A nanobody against the helix and strand of a UPF0102 protein

A tyrosine stands on a helix of UPF0102 protein SAMN03080614_10395 from Proteinivoraceae, offering a binder both an aromatic ring and a hydroxyl group. Nearby glutamines and a β-strand complete the site. All structures and binding outcomes described here are computational predictions, and none comes from an experiment.

Target sequence: MNKQQLAKNGEDIAAQYLQSQGLILIRKNFRCKLGEIDLILQDKETIVFCEVKTRTNLKFGDPLEAIDKKKLNKLVKLAQYYLITEKNNNPFRIDCVGIYIQGEDYFINWIKNCTL

Starting nanobody: QVQLVESGGGLVQPGGSLRLSCAASGSTFGDYSTGWYRQAPGKQRELVAHITSYGSKSYADSVKGRFTISRDNAKNTVYLQMNSLKPEDTAVYYCNELRVRPSYYSESEDIVRVSWGQGTQVTVSS

Modelled complex:
Amino acid sequence: MNKQQLAKNGEDIAAQYLQSQGLILIRKNFRCKLGEIDLILQDKETIVFCEVKTRTNLKFGDPLEAIDKKKLNKLVKLAQYYLITEKNNNPFRIDCVGIYIQGEDYFINWIKNCTL
Amino acid sequence: QVQLVESGGGLVQPGGSLRLSCAASGSTFGDYSTGWYRQAPGKQRELVAHITSYGSKSYADSVKGRFTISRDNAKNTVYLQMNSLKPEDTAVYYCNELRVRPSYYSESEDIVRVSWGQGTQVTVSS
């Protein structure tokens, strides 16, 4: 499986996983002039904007170590843009999902409110 | 080991309907969620519909209002009812089952195991 296919598979697996945990999937791969959001979900009244990171090597570092403050600030702006254009007044949060593959298993690390 | 077999694909005219089945064997049905994916020639596989073990459902925007996912626990089978089919729906359709369990090695991680079927062809053509 090449790198692009691994990333796509990871995003879809994350979507299935988050739904199994009680979230409702609203949209995948939202794109606008400001950028792209991997997953948009709903957790009760809260709108969740989720960044998905899939690892392709045996390095065991924290998947979230690759997410810097600049990336997170951009995601907050994208989330606000989405909510304004959808005329949605619900509270929101940013979540991060790290995935690595070992054998046939996906190891998923879901960090809620990863901007805090 | 879980074995998934898709069936119900075929050739249908635009506006027609098909019902796909995803039959599972070798698993304890009820604790797994099921996803339907499709892959058209030259395109990447995409999640089309999903049903959780507790019955919550979701759909891709491109199929909302036309496709319905449902579960028959007695037959260990998940269905995808596809109505108002369009040429754009032409693809190989795959189901999967996703099992989630906590990791013993980290409180912040879950282990996800996924089983895939081999696919069934759907062709929408006049």
């Amino acid at each position: 499986m090449n790198k692009q296919q691994l990333a796509k598979n990871g995003e879809d697996i994350a979507a299935q996983y988050l739904q199994s945990q009680g979230l409702i999937l609203i949209r995948k791969n939202f794109r606008c002039k400001l950028g792209e959001i991997d997953l948009i979900l709903q957790d009760k009244e809260t709108i969740v904007f989720c960044e998905v990171k899939t690892r392709t090597n045996l390095k065991f570092g924290d998947p979230l170590e690759a997410i810097d403050k600049k990336k997170l600030n951009k995601l907050v702006k994208l989330a606000q843009y989405y909510l304004i254009t959808e005329k949605n007044n619900n509270p929101f949060r940013i979540d991060c999902v790290g995935i690595y593959i070992q054998g046939e298993d996906y190891f998923i690390n879901w960090i809620k409110n990863c901007t805090l | 080991q879980v074995q998934l077999v898709e069936s119900g694909g075929g050739l249908v005219q635009p506006g027609g309907s098909l019902r796909l089945s995803c039959a599972a064997s070798g698993s304890t049905f009820g604790d797994y969620s099921t996803g339907w994916y499709r892959q058209a020639p030259g395109k990447q596989r995409e999640l089309v519909a999903h049903i959780t073990s507790y019955g919550s459902k979701s759909y891709a925007d491109s199929v909302k209002g036309r496709f319905t996912i449902s579960r028959d626990n007695a037959k260990n089978t998940v269905y995808l009812q596809m109505n108002s089919l369009k040429p754009e729906d032409t693809a190989v359709y795959y189901c999967n089952e996703l099992r989630v369990r906590p990791s013993y090695y980290s409180e912040s991680e879950d282990i996800v195991r996924v089983s895939w079927g081999q696919g069934t062809q759907v062709t929408v053509s006049s």

Numbering runs sequentially along each chain, without an antibody scheme. In the starting model, the nanobody's CDR3 covers the target's tyrosine, Tyr17, and pairs backbone to backbone with target Tyr106 and Ile108. Binder Tyr37 and Asn96 hydrogen-bond to target Gln16, while CDR2 engages target Gln19. Each candidate is made from, and compared with, the incumbent, the best design so far. All mutations are in the binder.

With Tyr54Gln and Leu98Ala, predicted binding is about unchanged, and the starting design stays. Position 54 gives up hydrogen bonds to the backbone of target Gln19 and Gly22, and alanine loses leucine's packing against target Gln16 and Tyr17. These contacts appear dispensable here.

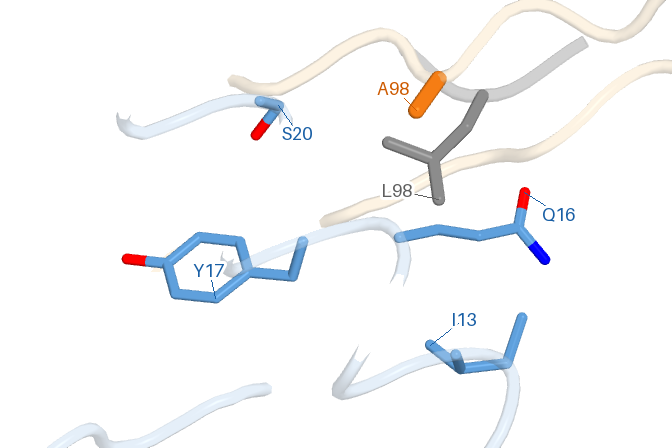
Leu98Ala beside target Ile13, Gln16, Tyr17 and Ser20, with the old side chain gray, the new one orange and target residues blue. Dashes in these pictures mark polar contacts in a single prediction; the text goes by what most predictions agree on, which may be fewer bonds.

The candidate carrying Ser108Gln and Val112Thr scores far below the incumbent. It yields no reliable pose, so its contacts cannot be read. Val112 normally rests against target Tyr17 and Ile108, where threonine's hydroxyl may be unwelcome, although Gln108 could share the responsibility.

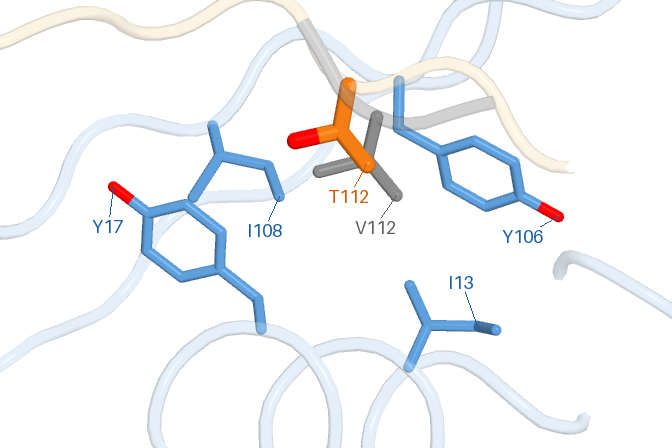
Val112Thr with target Ile13, Tyr17, Tyr106 and Ile108.

Asn96Arg, Glu109Val and Asp110Leu together are predicted to destabilize the complex severely. Val109 gains packing against target Phe107 and Asn109, but position 96 loses its hydrogen bond to target Gln16, and position 110 its bond to target Tyr17. Binder Tyr37 also stops packing against the helix. The added nonpolar contact apparently cannot repay these losses.

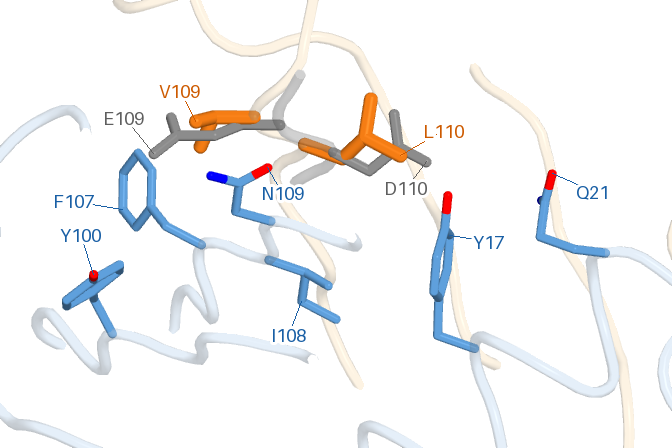
Asp110Leu and Glu109Val with target Tyr17, Phe107, Ile108 and Asn109.

Ser108Gly makes predicted binding stronger and is carried forward. Both residues only graze target Ile108, Asn109 and Trp110. Elsewhere, binder Arg113 gains packing against target Asp105, while binder Leu98 leaves target Tyr17. These contacts hardly explain the gain; glycine's flexibility may ease the loop into place.

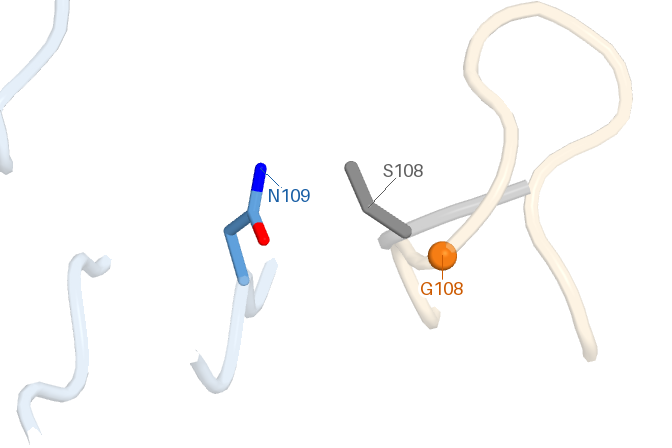
Ser108Gly beside target Asn109.

The modelled interface deteriorates with Thr34Ser and Arg113Tyr. Position 34 remains marginal to the interface, whereas Tyr113 still touches target Asp105 but loses arginine's salt bridge to it and the packing against target Glu104. Removing a positive charge from this acidic patch is the likelier cause.

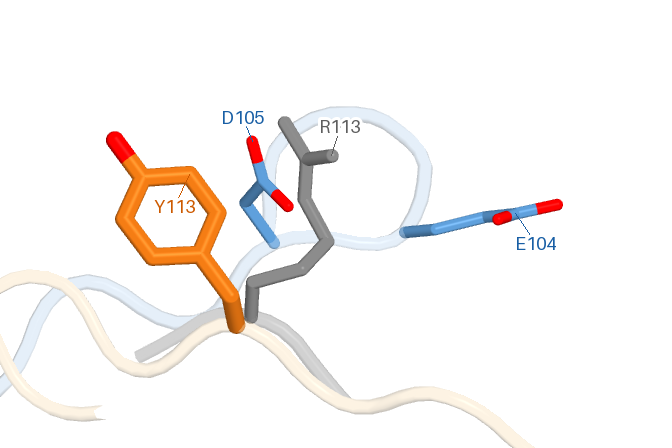
Arg113Tyr with target Glu104 and Asp105.

Val114Leu is predicted to be tolerated, without displacing the incumbent. Leucine keeps valine's contact with target Ile13 but loses target Tyr106, while binder Leu98 regains target Tyr17. There seems to be room for a larger aliphatic group, but no reward.

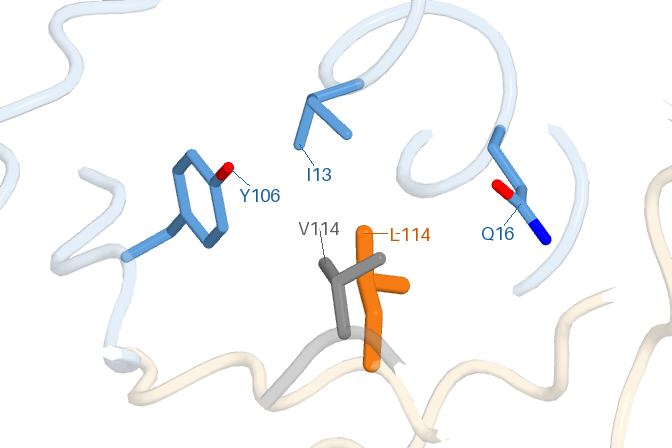
Val114Leu with target Ile13, Gln16 and Tyr106.

Thr34Phe with Asp110Thr scores above the incumbent and replaces it. Phe34, like threonine before it, only brushes target Gln16. Thr110 preserves aspartate's hydrogen bond and packing with target Tyr17, and its backbone pairing with target Ile108. Position 110 thus seems not to need a charge, but the contacts do not reveal which mutation helps.

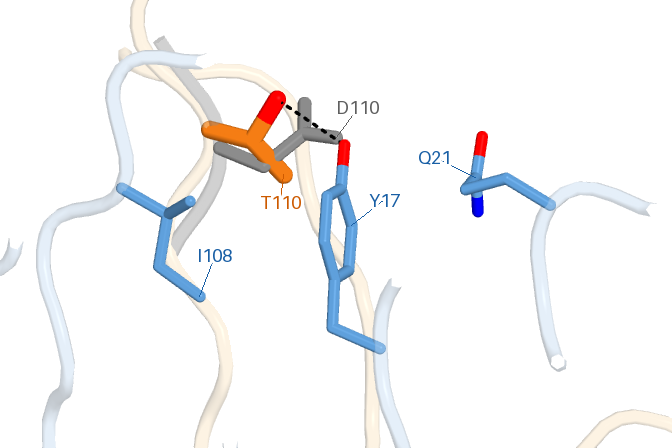
Asp110Thr with target Tyr17, Gln21 and Ile108.

Thr110Ser leaves predicted binding much the same, so threonine stays. Serine makes the same contacts with target Tyr17 and Ile108, suggesting that threonine's methyl group adds little to what a small hydroxyl side chain provides.

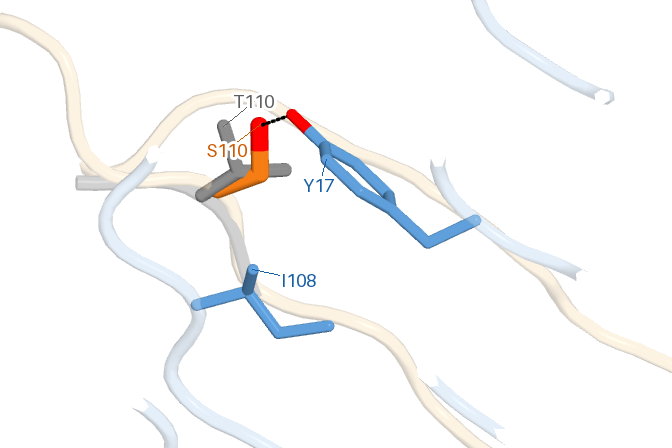
Thr110Ser with target Tyr17 and Ile108.

The combination of Tyr32His, Ser33Asp and Tyr104Pro is predicted to be advantageous, and all three enter the incumbent. Asp33 settles against target Ser20, which serine scarcely reached. Positions 32 and 104 have no consistent target contact before or after. Binder His50 gains a hydrogen bond to target Gln16, and binder Tyr105 now meets target Phe107. Altered loop shape may contribute, though no single mutation can be credited.

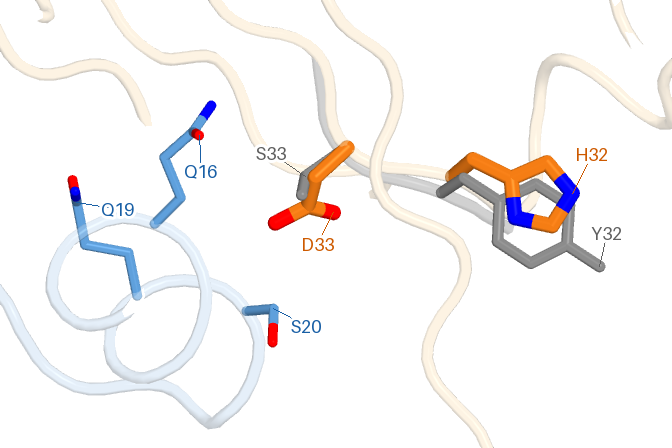
Ser33Asp and Tyr32His with target Gln16, Gln19 and Ser20.

With Asn96Phe alone, predicted binding is much weaker. The ring lies against target Gln16 but cannot reproduce asparagine's hydrogen bond, and the binder's framework loses contacts with target Gln5 and Asp12. A bulky group here probably disturbs how the nanobody sits on the helix.

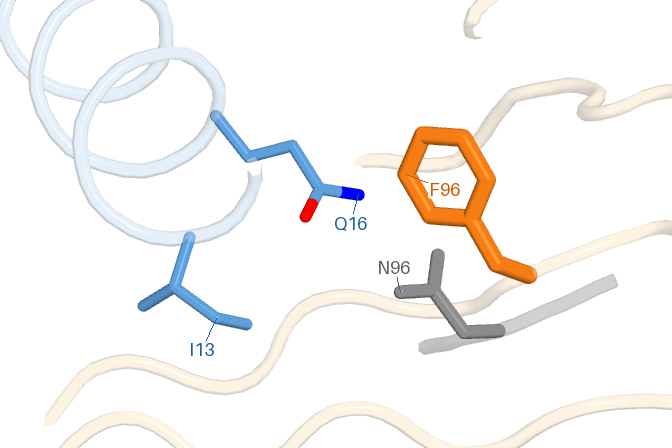
Asn96Phe with target Ile13 and Gln16.

A candidate combining Ser58Ala, Leu98Ile and Tyr105Lys scores below the incumbent. Ile98 retains the packing against target Gln16. Alanine, however, lacks the hydroxyl that bonded to target Gln19, and Lys105 abandons tyrosine's contact with target Phe107. Either loss could account for the decline.

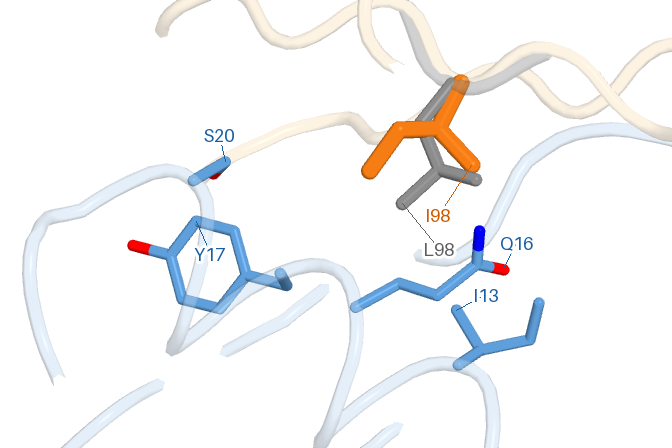
Leu98Ile with target Ile13, Gln16, Tyr17 and Ser20.

Val114Lys is predicted to be highly damaging. Lysine leaves target Ile13, reaches target Ile101, Glu104 and Asp105, and hydrogen-bonds to the backbone of target Gly103. The pose shifts, and binder Tyr37 loses its bond to target Gln16. Since leucine is tolerated, the difficulty is probably a long, charged side chain in a nonpolar setting, whatever new contacts it finds.

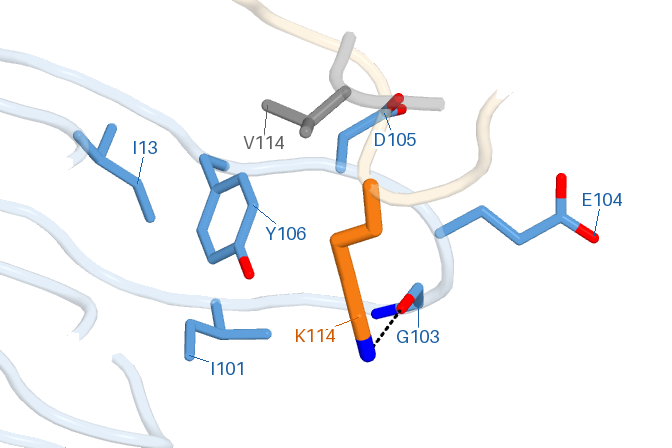
Val114Lys with target Ile13, Ile101, Gly103, Glu104, Asp105 and Tyr106.

Under Asp33His and Ser58Asn, the modelled interface deteriorates sharply. His33 still meets target Ser20, but Asn58 trades the bond to target Gln19 and the packing against target Leu25 for contact with target Ile24. Framework contacts also rearrange. Serine's short reach may suit position 58, though its effect is not isolated.

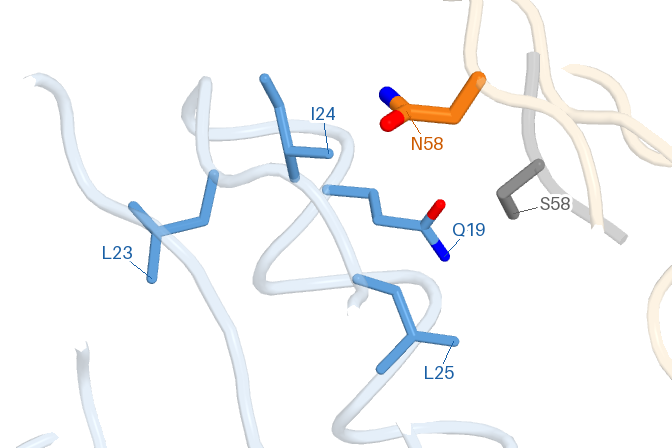
Ser58Asn with target Gln19, Leu23, Ile24 and Leu25.

Asn96His, Val100Leu and Ile111Glu make predicted binding far weaker. His96 keeps a hydrogen bond to target Gln16, and Leu100 stays against target Tyr17, although binder Val112 loses that ring. Glu111 brings a negative charge close to target Asp105, where isoleucine had packed. Repulsion is a plausible cause, as is crowding by the other two larger side chains.

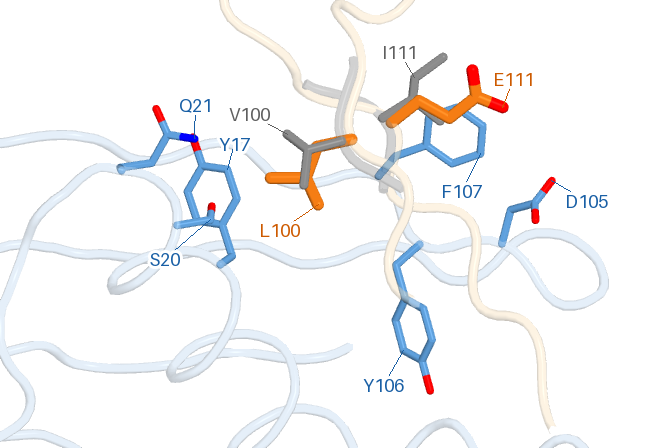
Ile111Glu and Val100Leu with target Tyr17, Asp105 and Phe107.

Gly35Asn with Glu109His scores far below the incumbent. Asn35 adds a hydrogen bond and packing with target Gln16, but binder Tyr37 loses its packing there and against target Asp12. His109 keeps glutamate's contact with target Asn109 and loses target Phe107. The new side chain at position 35 may displace more useful interactions than it supplies.

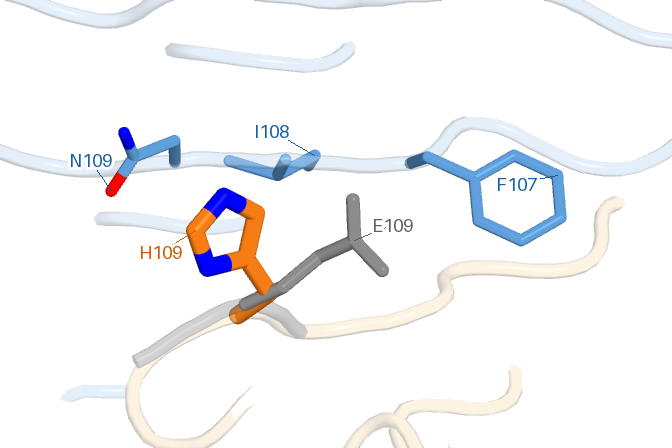
Glu109His with target Phe107, Ile108 and Asn109.

Together, Glu109Ile, Val112Leu and Arg113Asp are predicted to destabilize the complex greatly. No dependable pose emerges, so any explanation rests on the old contacts. Aspartate would face target Glu104 and Asp105 with a like charge, and leucine might overfill valine's place between target Tyr17 and Ile108.

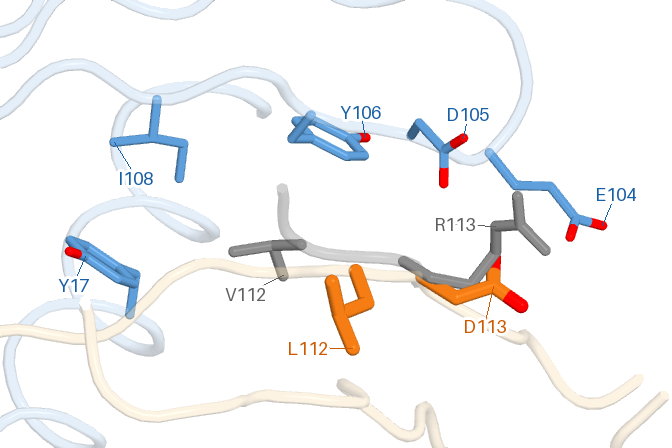
Val112Leu and Arg113Asp, laid onto the incumbent's pose, with target Tyr17, Glu104, Asp105, Tyr106 and Ile108.

The best design overall carries Tyr32His, Ser33Asp, Thr34Phe, Tyr104Pro, Ser108Gly and Asp110Thr. It scores far above the starting nanobody, and its interface is predicted with confidence.

Final nanobody: QVQLVESGGGLVQPGGSLRLSCAASGSTFGDHDFGWYRQAPGKQRELVAHITSYGSKSYADSVKGRFTISRDNAKNTVYLQMNSLKPEDTAVYYCNELRVRPSPYSEGETIVRVSWGQGTQVTVSS

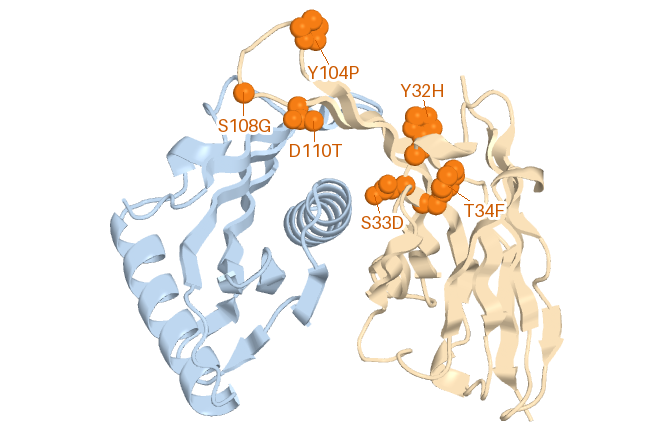
The final complex, with the target pale blue, the binder pale orange and side chains that differ from the start as orange spheres.

Along the target's strand, the predictions favor backbone pairing through binder positions 110, 112 and 114. The preferred side chains are threonine or serine at 110 to bond with target Tyr17, valine at 112, and valine or leucine at 114 against target Ile13. Glycine is favored at 108. Nonpolar Ile111 and positive Arg113 suit the neighborhood of target Asp105, and binder Tyr105 suits target Phe107, although these preferences, like that at 112, rest on combined mutations.

Along the helix, the predictions favor compact polar partners: binder Asn96 for target Gln16 and, less certainly, binder Ser58 for target Gln19, with framework Tyr37 left in place. They argue against bulk at 96 and lysine at 114, and more tentatively against acids at 111 or 113 and enlargement of Gly35. The improved candidates all preserve the hydrogen bonds to the helix and the pairing with the strand, whereas several that gain contacts while disturbing the framework's seat on the helix have much weaker predicted binding.